Interviewer: An arginine on one of the target's strands faces the binder's first helix. The target is UniProt entry A8XHQ1, with this sequence: MVQIWQMEPYPCGDPRLPHHLFPPKKITPDELSKRTGTLYWKLDTLDQVALAKRLTTLKLEHNFKKEDIFTLDAETTANFDDKIEELFEESSVPFEQARMIIEGSAYYDVEDKNGQWVRIFCEYGDLILIPSNTCFRFTTTPKNFVKMRRFYKEEEGN

The starting minibinder is: SKTYRIEIVIEFDSPLEASDKAQLFMILLVELARKHGITIRVEIRTTENGKIEYTWEIEGVSEEVAREIAELIREYFPDAKVTIRKE

Folding the sequences together gives this model.
């Protein structure tokens, strides 16, 4: 089961630590969706044909036209500390995006309409879709390693 | 060490067929990327003739890995347009 929790309001120290409330307040995928619009799926990575069909449906429904493989690894990524800091800066874009974890783990934080942050612990086979104009930020876990497929809409001329 | 950049261009007649076949190929490339640390980017566009064009850009490819990719292309997309450039 995917782990999603309410973040403490002002996380101090290393962003790669859990930063949950005390006691922790767990969030369901339905609650995540209602608060932030962010969608979650656990994909079956053992059945390659089923996976391909599921991703095809996702890409057609959301008109994703660009994709890459993104790797962040403390052992091999040049300037890892700088990149981790940059990726944790709050970001918002005028289009929806999807992320599928294919190796390692990461945190995606999303802000709800009340300014509260929810942290999603993404692991192998987890896929999230972040809606347009949603504030988000990204970091690894203390394992400092993630590989993921990133999906984007085509941006023409504008 | 020598690395290569590979561009693969494939056209499909329908969006559903294109996405299914392209996703299966991408899943196989992801396994290869996991083993060898290559970089993959994909762009999809509709051509002027209404066909669906997939373009893969694959970077950091050793000669050995390039041969493996070529074998996958021959198996899945024998009509693909492939360009290989030394980095």
């Amino acid at each position: 089961m995917v782990q999603i929790w309410q973040m403490e309001p002002y996380p101090c120290g290393d962003p790669r630590l859990p930063h949950h409330l005390f006691p922790p307040k767990k969030i369901t995928p339905d609650e995540l969706s209602k608060r932030t619009g962010t969608l979650y799926w656990k994909l079956d990575t053992l059945d390659q044909v089923a996976l391909a069909k599921r991703l095809t449906t996702l890409k057609l429904e959301h008109n994703f036209k660009k994709e890459d493989i993104f790797t962040l690894d403390a052992e091999t990524t040049a300037n890892f500390d700088d990149k981790i800091e940059e990726l944790f800066e709050e970001s918002s874009v005028p289009f929806e995006q999807a992320r599928m974890i294919i190796e390692g783990s990461a945190y995606y934080d999303v802000e709800d309409k009340n300014g509260q942050w929810v942290r999603i612990f993404c692991e192998y086979g987890d896929l999230i879709l972040i809606p347009s104009n949603t504030c988000f930020r990204f970091t690894t876990t203390p394992k400092n390693f993630v590989k993921m497929r990133r999906f984007y809409k085509e941006e023409e001329g504008n | 060490s020598k690395t290569y950049r590979i561009e693969i261009v494939i056209e499909f007649d329908s969006p559903l067929e294109a996405s299914d076949k392209a996703q299966l190929f991408m899943i196989l490339l992801v396994e290869l990327a996991r083993k060898h640390g290559i970089t993959i980017r994909v762009e999809i566009r509709t051509t002027e003739n209404g066909k669906i064009e997939y373009t893969w850009e694959i970077e950091g490819v050793s000669e050995e890995v390039a041969r493996e990719i070529a074998e996958l292309i021959r198996e899945y997309f024998p009509d693909a347009k492939v360009t290989i450039r030394k980095e």

How do they meet?

Designer: That helix lies against the arginine, R149, and a target helix, while the binder's second strand pairs with a target strand through backbone hydrogen bonds. All structures and binding outcomes here are computed, not measured.

Interviewer: The first round is L28M. Binder L28 only grazes target Q48. Is predicted binding worse or better?

Designer: Neither, so the start remains the reference, the best design so far. Methionine also just brushes Q48, and trading one hydrophobic side chain for another probably changes little at this helix position.

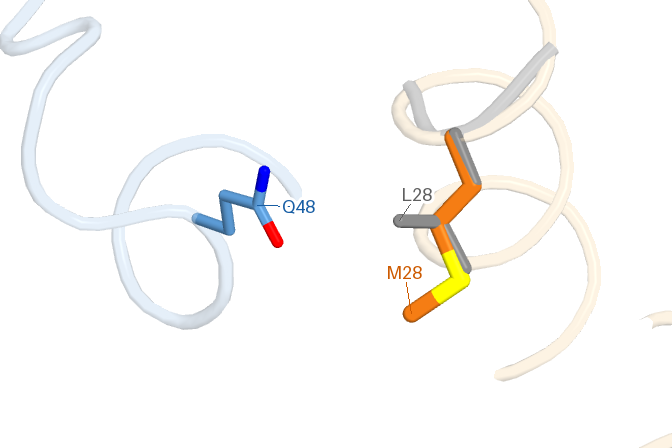
L28M beside target Q48, with the old side chain gray, the new one orange and the target blue. Dashes in these pictures mark polar contacts in a single prediction; the description keeps to bonds found in a majority of the models.

Interviewer: P15F changes a binder loop proline that lightly touches target L60. I only have budget for improvements. Does it qualify?

Designer: It doesn't; predicted binding goes down slightly, and proline stays. Phenylalanine does rest against L60, but perhaps the loop benefits more from proline's rigidity.

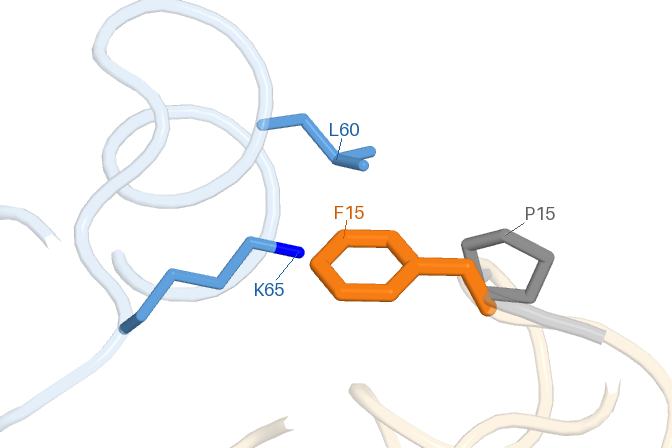
P15F with target L60 and K65.

Interviewer: L28Q returns to the leucine grazing target Q48. Should it be considered a gain-of-binding variant?

Designer: Yes, the predicted gain is large, and it becomes the reference. Glutamine hydrogen-bonds to Q48. Binder L24 also gains contact with target A52, and binder R34 with target I102. A polar side chain may suit this spot better than leucine or methionine.

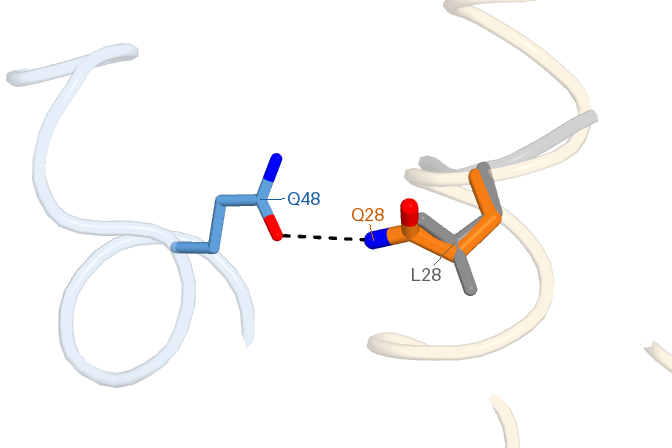
L28Q with target Q48.

Interviewer: In the binder helix, D20 hydrogen-bonds to target T56. Verdict on D20Y?

Designer: Neutral in the predictions, so it isn't kept. Tyrosine lies against target A52 and K53, but the hydrogen bonds from binder positions 19 and 20 to T56 disappear. The new packing may simply offset that loss.

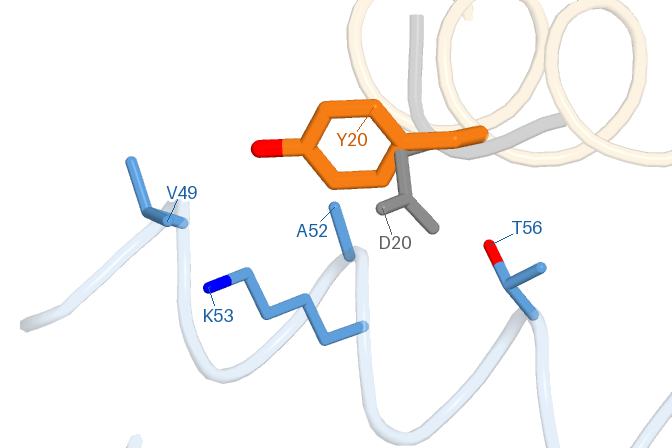
D20Y with target V49, A52, K53 and T56.

Interviewer: Binder Q23 sits against A52, L55 and T56 of the target helix and hydrogen-bonds to target R149. Is Q23D worse or better?

Designer: Modelled binding is about unchanged, and the reference holds. Aspartate forms a salt bridge with target K59 and a hydrogen bond to T56, but loses L55 and R149 and sits near the target's negative E67. Its charge plausibly helps about as much as its shorter reach hurts.

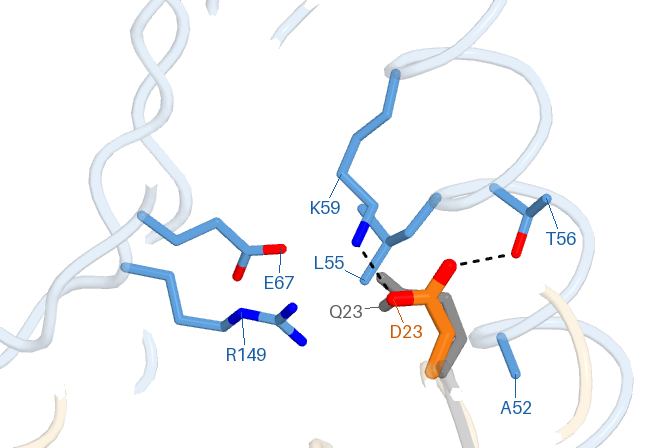
Q23D with target A52, L55, T56, K59, E67 and R149.

Interviewer: Back to the loop proline that skims target L60. Does P15H earn a place in my budget?

Designer: No, predicted binding goes down, so it is dropped. Histidine contacts L60, while binder Q23 loses its packing with target T56, and binder R34 with target I102 and Y124. Both replacements reach L60 yet fare worse, which suggests that proline supports the loop's shape.

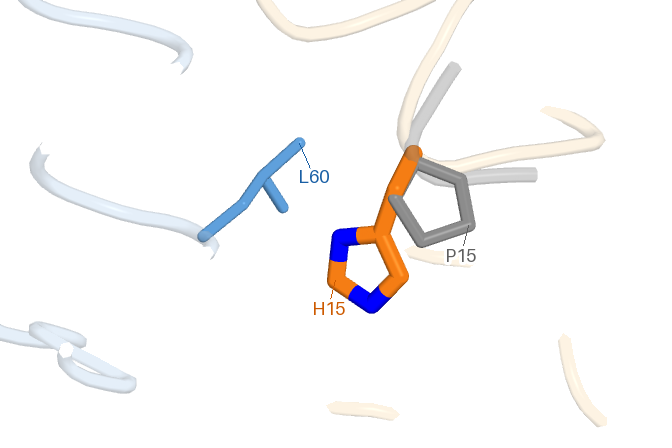
P15H with target L60.

Interviewer: Q23E replaces the glutamine that spans the target helix and R149. Does it count as a gain?

Designer: Yes, it is predicted to gain binding, and it joins L28Q in the reference. Glutamate keeps the packing on target A52 and L55 and forms salt bridges with both K59 and R149. One carbon longer than aspartate, it reaches both positive charges, which probably outweighs repulsion from nearby target E67.

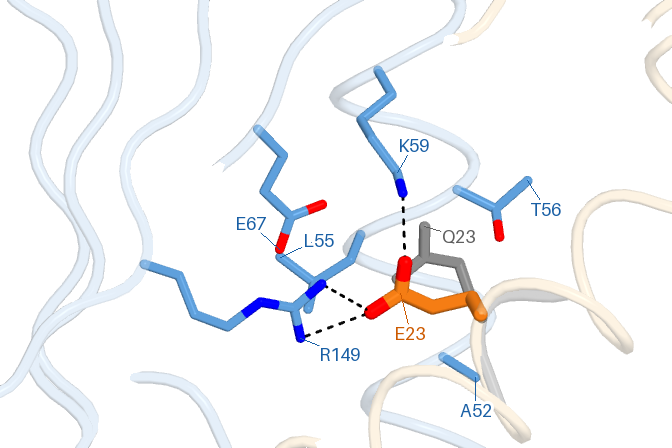
Q23E with target A52, L55, T56, K59, E67 and R149.

Interviewer: Binder S19, early in the helix, touches target T56 and makes a backbone hydrogen bond with it. Verdict on S19I?

Designer: Neutral, as computed, so serine stays. Isoleucine still touches T56 but lacks the hydrogen bond, and its added bulk finds no new partner, which may be why nothing is gained.

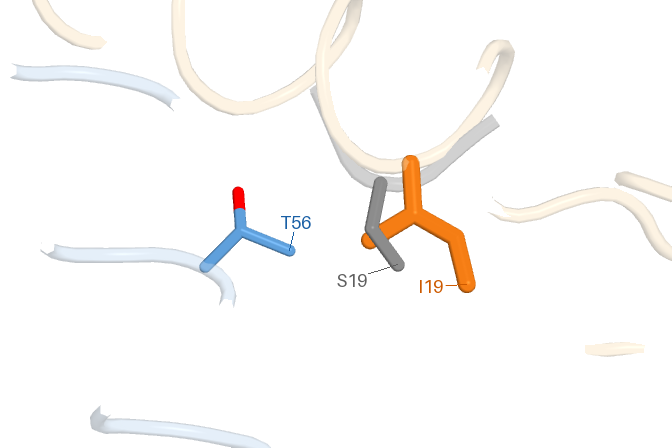
S19I with target T56.

Interviewer: On the binder's second strand, E43 leans on target K66, close to the like charge of target E154. Better or worse with E43W?

Designer: Neither, by prediction, and it isn't carried forward. Tryptophan also leans on K66 and removes the like-charge pairing, while binder D20 loses its hydrogen bond to target T56. Either the effects cancel or that repulsion matters little.

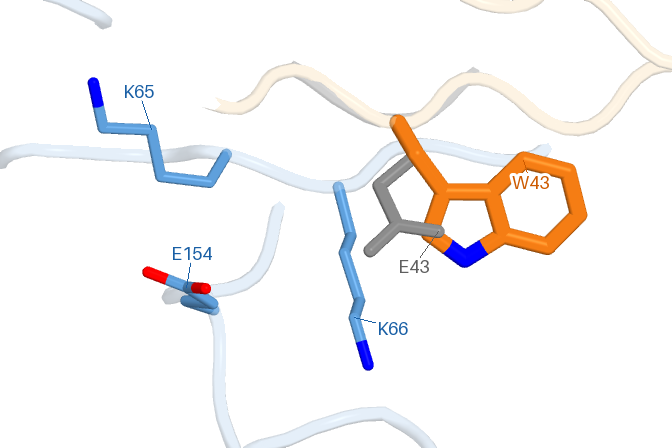
E43W with target K65, K66 and E154.

Interviewer: Binder E23 bridges target K59 and R149 and touches A52 and L55. Does E23V qualify for the budget?

Designer: It doesn't; predicted binding falls sharply, and glutamate stays. The binder takes a different pose, in which valine merely touches K59. Short, branched and uncharged, valine can make none of the polar bonds that glutamine, aspartate or glutamate offer, and those likely hold the helix in position.

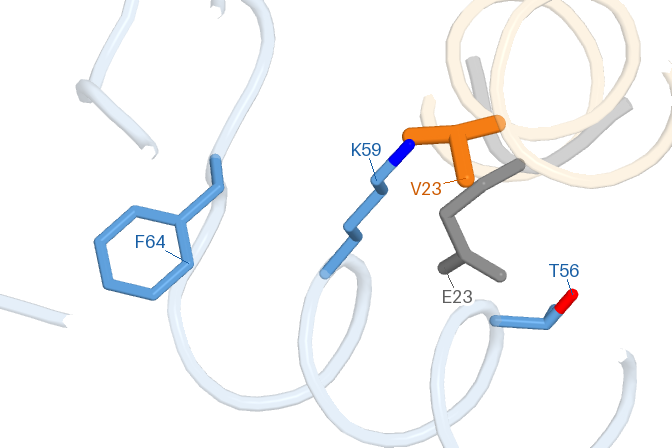
E23V with target T56, K59 and F64, the old binder laid onto the new pose.

Interviewer: S19L revisits the serine that touches and bonds to target T56. Is this mutation a gain of binding?

Designer: Yes, a slight predicted gain, and it enters the reference. Leucine gives up T56 and settles against target L60, while binder D20 adds contact with target K53. Leucine branches farther from the backbone than isoleucine, which may let it reach a hydrophobic partner that isoleucine misses.

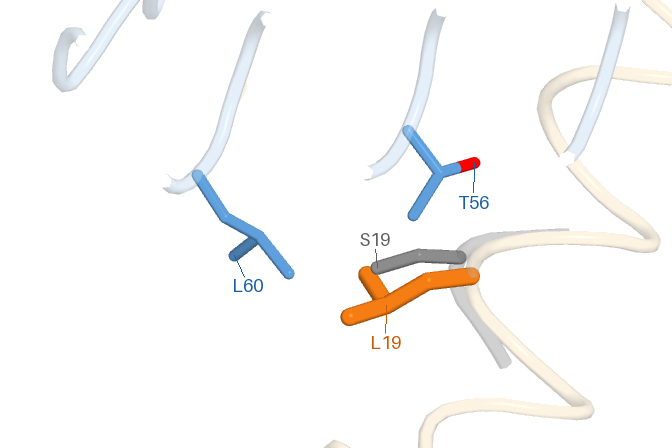
S19L with target T56 and L60.

Interviewer: Binder Q28 hydrogen-bonds to target Q48. What is the verdict on Q28S?

Designer: Predicted to be neutral, so glutamine remains. Serine makes no lasting contact with the target, so the Q48 bond alone seems unlikely to explain the earlier gain. Having a polar residue here instead of a hydrophobic one may matter more, though the contacts don't show why.

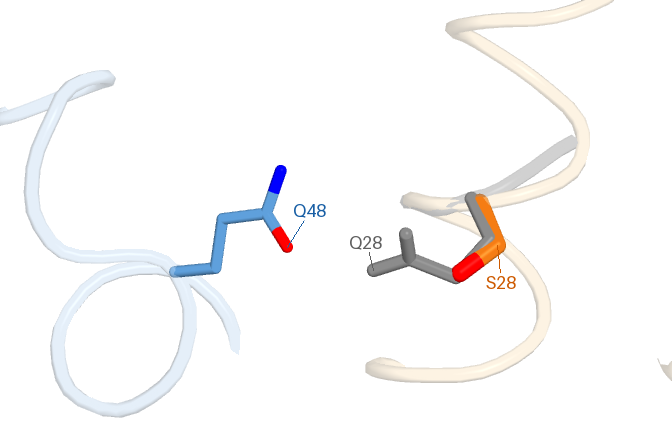
Q28S with target Q48.

Interviewer: L24, in the binder helix, rests on target Q48 and A52. Is L24Y worse or better?

Designer: Expected binding is about the same, and leucine stays. Tyrosine keeps both contacts and adds target V49. There appears to be room for a ring, but no reward for it.

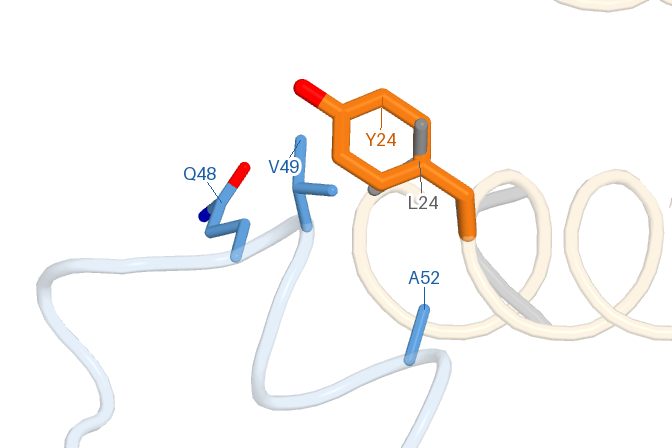
L24Y with target Q48, V49 and A52.

Interviewer: Binder D20 now touches target K53 as well as hydrogen-bonding to T56. Is D20M worth my budget?

Designer: No, predicted binding is flat, and the reference stands. Like tyrosine, methionine exchanges the hydrogen bond for packing against target A52 and K53, apparently an even trade.

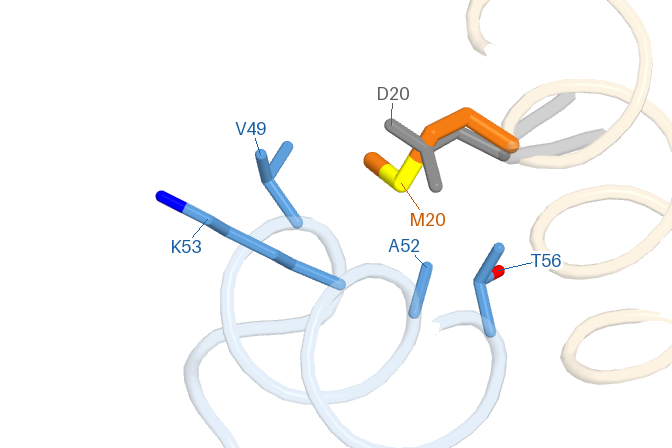
D20M with target V49, A52, K53 and T56.

Interviewer: Which design is best overall?

Designer: S19L+Q23E+L28Q, which is predicted to bind far better than the start and has a confidently modelled interface. Its sequence is: SKTYRIEIVIEFDSPLEALDKAELFMIQLVELARKHGITIRVEIRTTENGKIEYTWEIEGVSEEVAREIAELIREYFPDAKVTIRKE

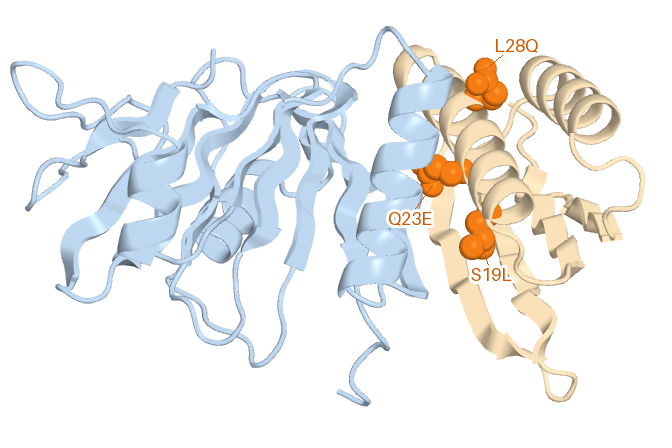
The whole final complex, with the target pale blue, the binder pale orange and the side chains of S19L+Q23E+L28Q as orange spheres.

Interviewer: What does this target want from a binder?

Designer: The predictions favor glutamate at binder position 23, long enough to reach both target K59 and R149. They favor a polar residue at binder position 28, glutamine or serine, and more mildly a leucine at 19 that meets target L60.

Around these, binder L24 and I27 cover the target helix near A52, and binder M26 and V30 flank target R149. Binder I40, V42 and I44 pair backbone to backbone with target I69, E67 and K65. Of these supporting positions only 24 is varied, so their importance is inferred from the modelled structure.

Binder positions 20, 24 and 43 accept the larger side chains tried without predicted benefit, so extra contact alone is a poor guide. The predictions argue against leucine or methionine at 28, an aromatic ring in place of the loop proline at 15, and especially a short hydrophobic residue such as valine at 23.